Client: How does a nanobody grip a mostly helical surface where greasy and aromatic side chains mingle with polar and charged ones? My target is a Txe/YoeB family addiction module toxin from Lactobacillus.

Target sequence: MDLIWTDRAWNEYLTWYSKGESKIVKRINKLIEDIKRHPYTGIGRPEGMQKDSQHRWARRVTHSDRLVYCIEDHRLVIYSCMTHYEGFKNDK

Starting nanobody: QVQLQESGGGLVQAGGSLRLSCAASGILFSTFLAAWYRQTPGKQRERIAIIEPSGRAFYVDSVKGRFTISRDDAKNTMYLQMNSLIPEDTAVYYCNLEKLRPGGITDFWGRGTQVTVSS

Computed backbone of the complex, before any changes:
């Protein structure tokens, strides 16, 4: 299964790395490997996003951050991995 | 063919300052994360500062407020300004270029430069 990162997701992953959050980077890597084995069950409390037109799913990265993904045409697409950083102030 | 060369290390008294430089050849600096690591004998090499292509910089707590990382991509060079030095800053300092890609990390290392802070 091919792994695809959106620009937002990749920048967020890079931000975790640059901040020195090595445990969070390792957590994200572990979640991705688990998703490849069983996309909708497993670690991180997998949850389908309600009313999402892209049928995306989420797994917990931290208390407040989520790995948002979907499976398209046998591809794993990562949409984000740092939830609410800018949105905390805007309540998105 | 890729070479990273540190300079600016040496002996300095506590409270003093040094500026380290790392010049790259055989590679374009502009697309890499650039970082400084340091190592004392018997310990693992630790990253103390990193700067992204955008200019955004991050530091470990032990150097925050005293050290400043910067980059000049036109000169293929990065710098570490080290102020208010203490004996605990004594180490070999290494420059490092890193590129994260979906398939992994590509990185290059300098040979290191000794910094010694006397009390």
């Amino acid at each position: 299964m091919d792994l695809i990162w959106t620009d937002r997701a990749w920048n967020e992953y890079l931000t975790w790395y640059s901040k020195g959050e090595s445990k969070i980077v390792k957590r994200i890597n572990k979640l991705i490997e688990d998703i490849k084995r069983h996309p909708y069950t497993g670690i991180g409390r997998p949850e389908g996003m309600q009313k999402d037109s892209q049928h995306r799913w989420a797994r917990r990265v931290t208390h407040s951050d989520r790995l948002v993904y979907c499976i398209e045409d046998h591809r794993l697409v990562i949409y984000s991995c740092m939830t609410h950083y800018e949105g905390f102030k805007n309540d998105k | 063919q890729v070479q990273l060369q540190e300079s600016g290390g040496g002996l300095v008294q506590a409270g003093g300052s040094l500026r380290l430089s790392c010049a790259a050849s055989g590679i374009l600096f502009s697309t890499f994360l650039a970082a400084w690591y340091r190592q004392t004998p018997g310990k693992q090499r630790e990253r103390i500062a990193i700067i992204e292509p955008s200019g955004r910089a991050f530091y470990v707590d032990s150097v925050k407020g005293r050290f400043t990382i910067s980059r000049d991509d036109a000169k293929n060079t990065m710098y570490l300004q080290m102020n208010s030095l203490i004996p605990e800053d004594t180490a070999v300092y290494y420059c490092n270029l890193e590129k994260l890609r979906p398939g992994g990390i590509t990185d290059f290392w300098g040979r290191g430069t000794q910094v010694t802070v006397s009390s």

Consultant: It must cover the greasy parts while satisfying the polar groups it buries. Every structure and outcome here is computed, not measured. Numbering is sequential along each chain, not an antibody scheme. Mutations are always in the binder, and each step is compared with the incumbent, the best design so far.

Client: What do F58L and L100D do? F58 in CDR2 rests on target S18 and K19, and L100 in CDR3 on W10, Y13 and Y17.

Consultant: The predicted effect is strongly negative. No reliable pose emerges, but burying aspartate among aromatic rings is plausibly costly.

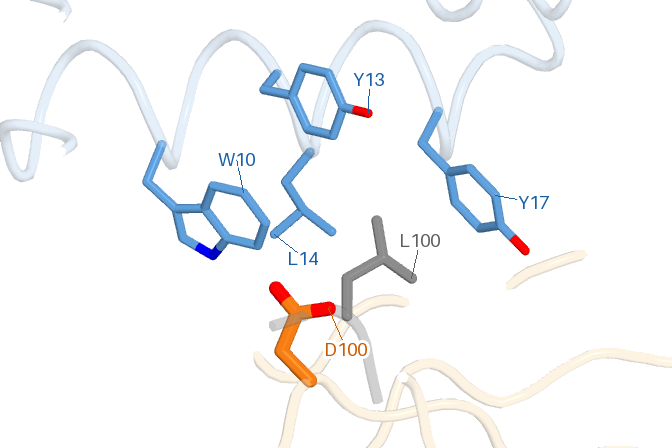
L100D overlaid on the earlier pose near W10, Y13, L14 and Y17, with old side chains gray, new ones orange and target residues blue. Dashes in these pictures mark polar contacts in a single prediction; the description keeps to bonds found in a majority of the models.

Client: And R56L, F58L, E98I and L100M? R56 hydrogen-bonds to target T15, and E98 to Y17.

Consultant: This variant scores far below the incumbent. Its placement is uncertain, and no single mutation can be blamed.

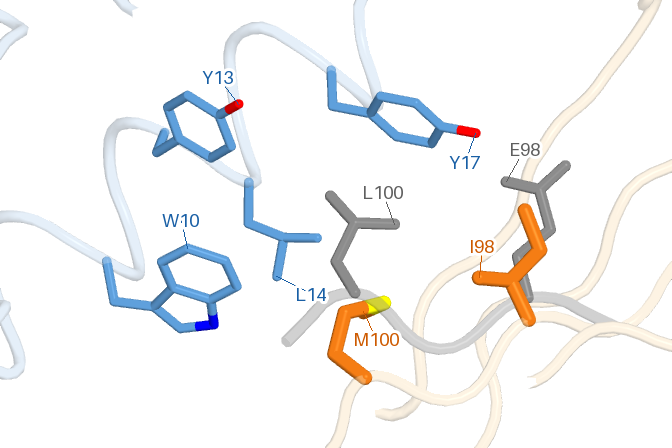
L100M and E98I overlaid on the earlier pose near W10, Y13, L14 and Y17.

Client: Take L33R, I50V, E52K and I105V. L33 in CDR1 covers target L14 and Y17, I50 touches S18, E52 hydrogen-bonds to S18, and I105 leans on Y17.

Consultant: They are predicted to impair binding severely, leaving no dependable pose. Arginine may suit the greasy L14 surface poorly.

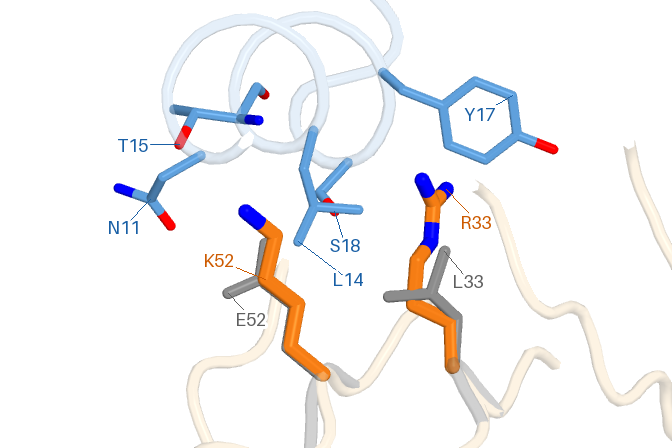
E52K and L33R overlaid on the earlier pose near N11, L14, T15, Y17 and S18.

Client: What about L33I and E98Q, where both old residues touch target Y17?

Consultant: The pair is predicted to weaken binding. Q98 keeps the hydrogen bond, but I33 leaves Y17 and only grazes L14. Branching nearer the backbone probably shortens its reach.

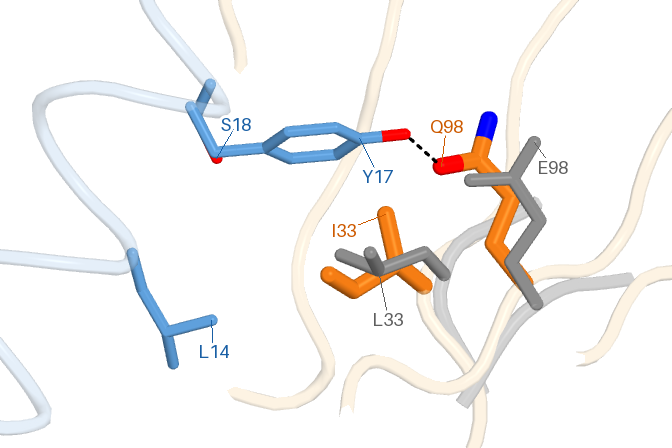
L33I and E98Q beside L14, Y17 and S18.

Client: Suppose F58N replaces the ring on target S18 and K19, alongside R101T, where arginine brushes W10.

Consultant: That is expected to be a much weaker binder. No convincing complex forms, perhaps because asparagine lacks the ring's broad face.

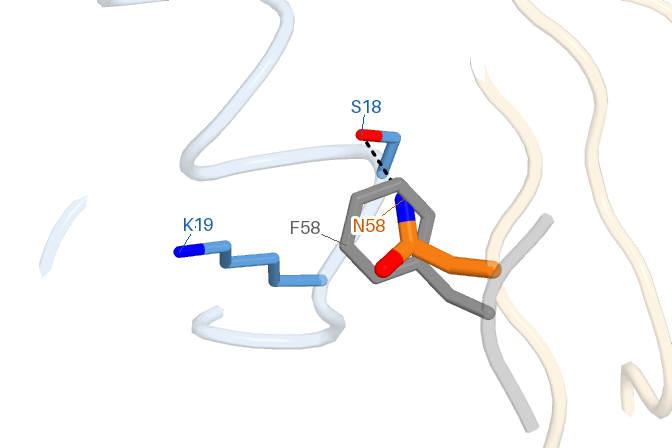
F58N beside S18 and K19.

Client: How about E52Q and F58Y, both at residues touching target S18?

Consultant: The predicted effect is neutral, so the incumbent stays. Both retain their contacts; binder R47 gains packing on S18, while R56 loses its bond to T15. Apparently 52 needs no charge, and 58 tolerates a hydroxyl.

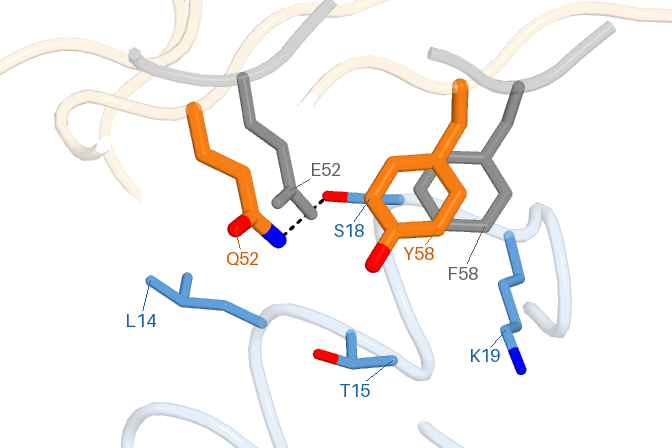
E52Q and F58Y beside L14, T15, S18 and K19.

Client: What happens with E98I and I105E? Both old residues contact target Y17, with E98 supplying the hydrogen bond.

Consultant: The predicted effect is positive, and both carry forward. E105 now bonds to Y17 and packs against it, while I98 barely reaches it. The tyrosine may be better served from 105, though the mutations' effects cannot be separated.

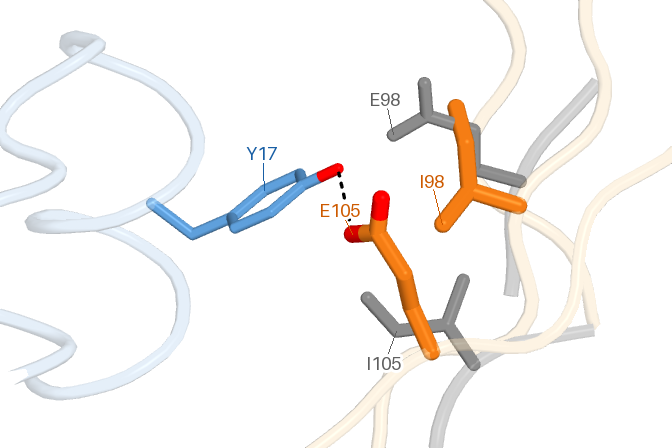
I105E and E98I beside Y17.

Client: Then L100V and E105Y? L100 now lies on target Y13 and Y17, and E105 holds that hydrogen bond.

Consultant: This scores below the incumbent. V100 adds W10 and L14 contacts, but Y105 packs on Y17 without bonding, and binder E52 loses contact with L14. The lost bond may outweigh the extra packing.

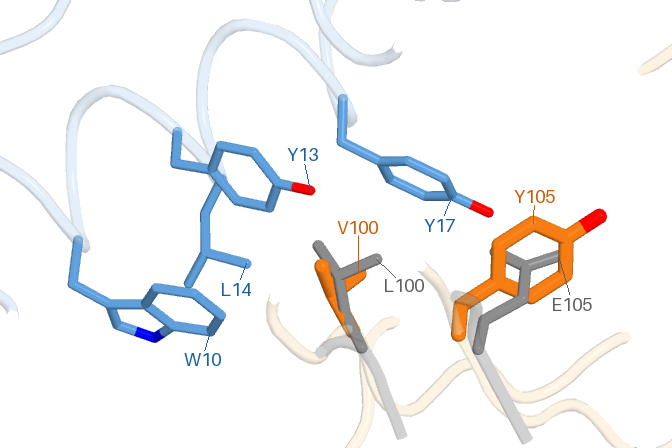
L100V and E105Y beside W10, Y13, L14 and Y17.

Client: Consider L33I with I98Y. L33 spans target L14 and Y17; I98 skims Y17.

Consultant: They are predicted to weaken binding sharply. With no trustworthy pose, I can only suspect poorer reach at 33 or crowding at 98.

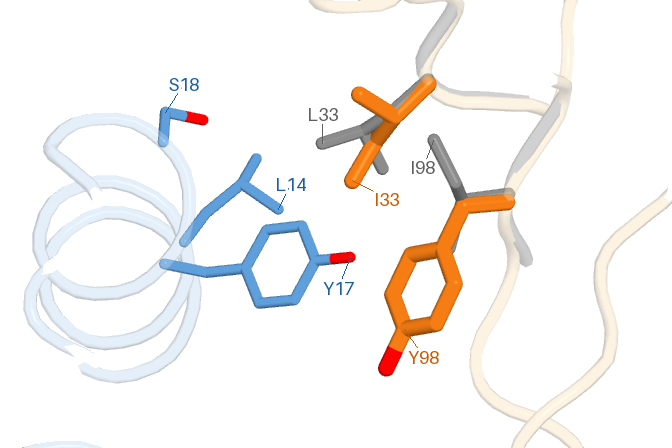
L33I and I98Y overlaid on the earlier pose near L14, Y17 and S18.

Client: And I50Q, I98F, R101K and G103P? I50 touches target Y17 and S18, I98 skims Y17, R101 brushes W10 and Y13, and G103's backbone bonds to N29.

Consultant: The predicted effect is heavily negative, and the binding geometry is unresolved. Proline could distort CDR3, or glutamine spoil the packing at 50.

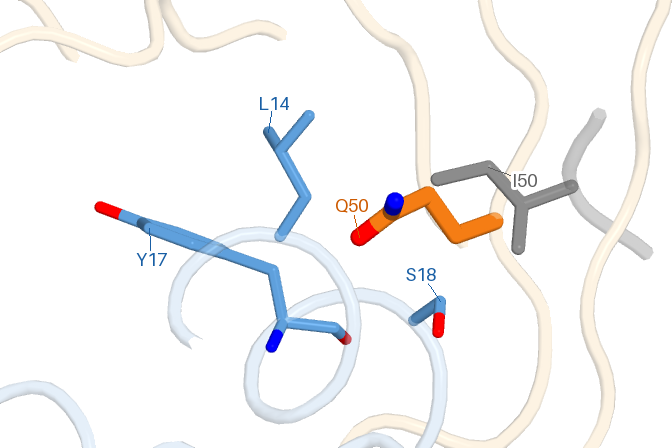
I50Q beside L14, Y17 and S18.

Client: What of T31R, E52L, S54N and K99V? Only E52 has steady contacts, touching target L14 and bonding to S18.

Consultant: Together they are predicted to improve binding, making a new incumbent. R31 forms a salt bridge with target D7, plus packing and a backbone hydrogen bond with W10. L52 covers L14 and T15, N54 meets N11 through packing and a backbone hydrogen bond, and V99 makes no steady contact.

Binder P53 and L100 also gain L14. The wider grip probably outweighs the costs: binder P102 leaves W10, and R56 loses its T15 bond and nears the like-charged K19.

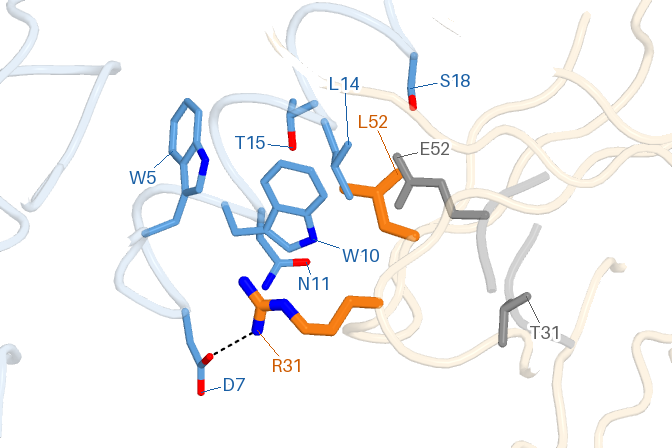
E52L and T31R beside W5, D7, W10, N11, L14, T15 and S18.

Client: How do L52T and R101I fare? L52 covers target L14 and T15; R101 grazes Y13.

Consultant: They score far below the incumbent. T52 only skims L14, T15 and S18, and I101 only skims W10 and Y13. Binder R31 loses its salt bridge and W10 packing. Threonine may be too short to seat this edge.

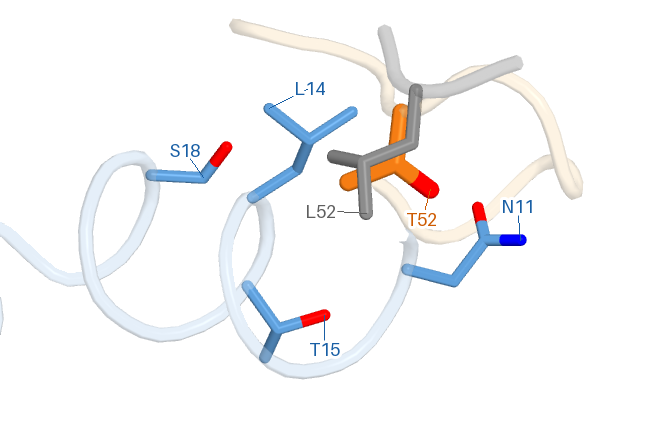
L52T beside N11, L14, T15 and S18.

Client: Try L33Q and E105T, replacing the leucine on target L14 and Y17 and the glutamate bonded to Y17.

Consultant: The result is expected to be a far weaker binder, with no settled pose. Disturbing two partners of Y17 is a plausible cause.

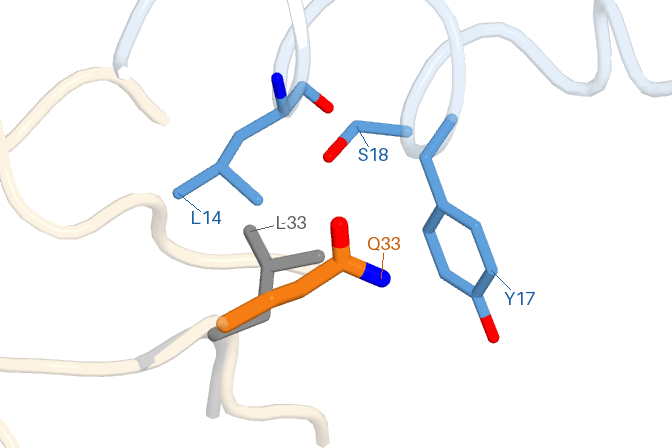
L33Q overlaid on the earlier pose near L14, Y17 and S18.

Client: What about L52W and F58L? L52 sits on target L14 and T15, and F58 on T15, S18 and K19.

Consultant: These are predicted to impair binding greatly, and no credible pose results. Tryptophan may crowd the helix, and every variant with F58L has fared badly.

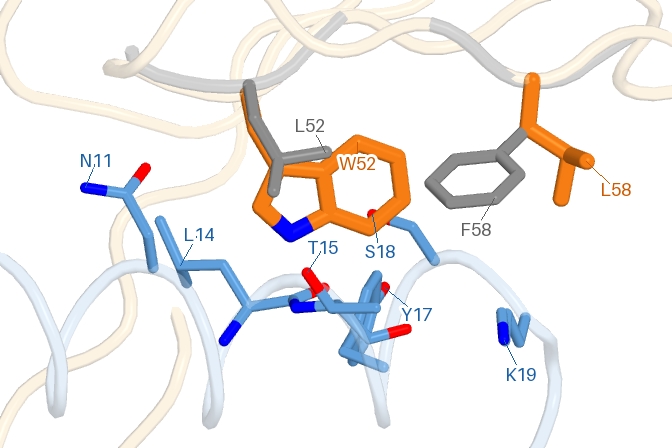
L52W and F58L overlaid on the earlier pose near N11, L14, T15, Y17, S18 and K19.

Client: And F58W with L100I? F58 has those same partners, while L100 covers target Y13, L14 and Y17.

Consultant: The predicted effect is strongly negative. I100 keeps its partners, but W58 retains only K19. Binder R31 loses its W10 packing and L52 loses L14, suggesting that the larger ring may shift the fit.

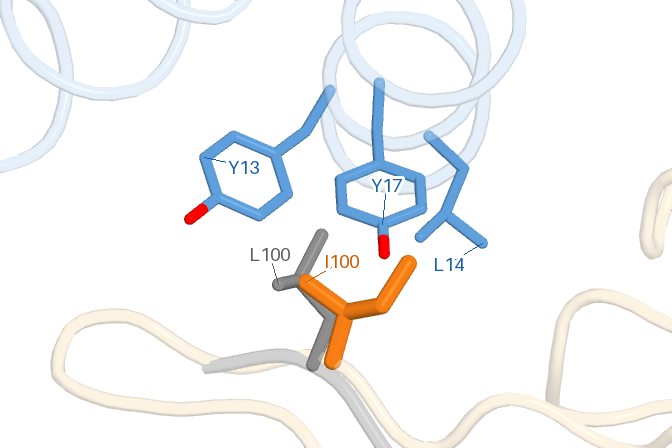
L100I beside Y13, L14 and Y17.

Client: What do F29V and A34L do? Neither CDR1 residue touches the target steadily.

Consultant: They are predicted to strengthen binding, and both are kept. The new residues make no steady contact either, so contacts do not explain the gain.

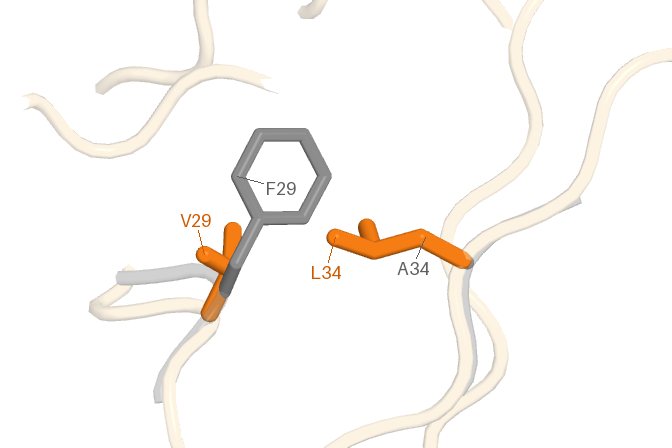
F29V and A34L, with no target residue close enough to draw.

Client: Which design is best overall?

Consultant: That one, carrying F29V, T31R, A34L, E52L, S54N, E98I, K99V and I105E. It scores far above the start, with a confidently predicted interface.

Final nanobody: QVQLQESGGGLVQAGGSLRLSCAASGILVSRFLLAWYRQTPGKQRERIAIILPNGRAFYVDSVKGRFTISRDDAKNTMYLQMNSLIPEDTAVYYCNLIVLRPGGETDFWGRGTQVTVSS

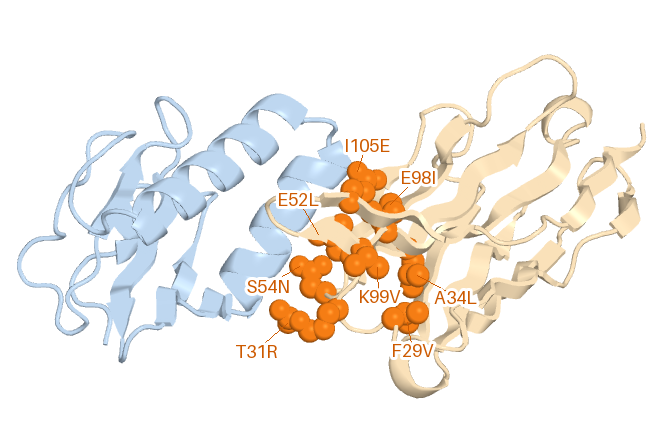
The final complex, target pale blue and binder pale orange, with side chains that differ from the start as orange spheres.

Client: So what does this target want?

Consultant: The predictions favor binder leucines at 33, 52 and 100 around target L14, with L33 and L100 also covering Y17. That tyrosine suits a hydrogen-bonding glutamate at 105, with isoleucine at 98. Position 58 favors phenylalanine or tyrosine against target S18 and K19.

Around this core, binder R31 pairs with target D7 and N54 meets N11. Binder I50 and framework R47 hold target S18, while P102 rests on L3, W5 and N29.

The predictions disfavor replacing L33 or L100, even with isoleucine, removing or enlarging the ring at 58, and placing aromatics at 98 or lysine, threonine or tryptophan at 52. Because mutations always come in groups, these preferences remain inferences.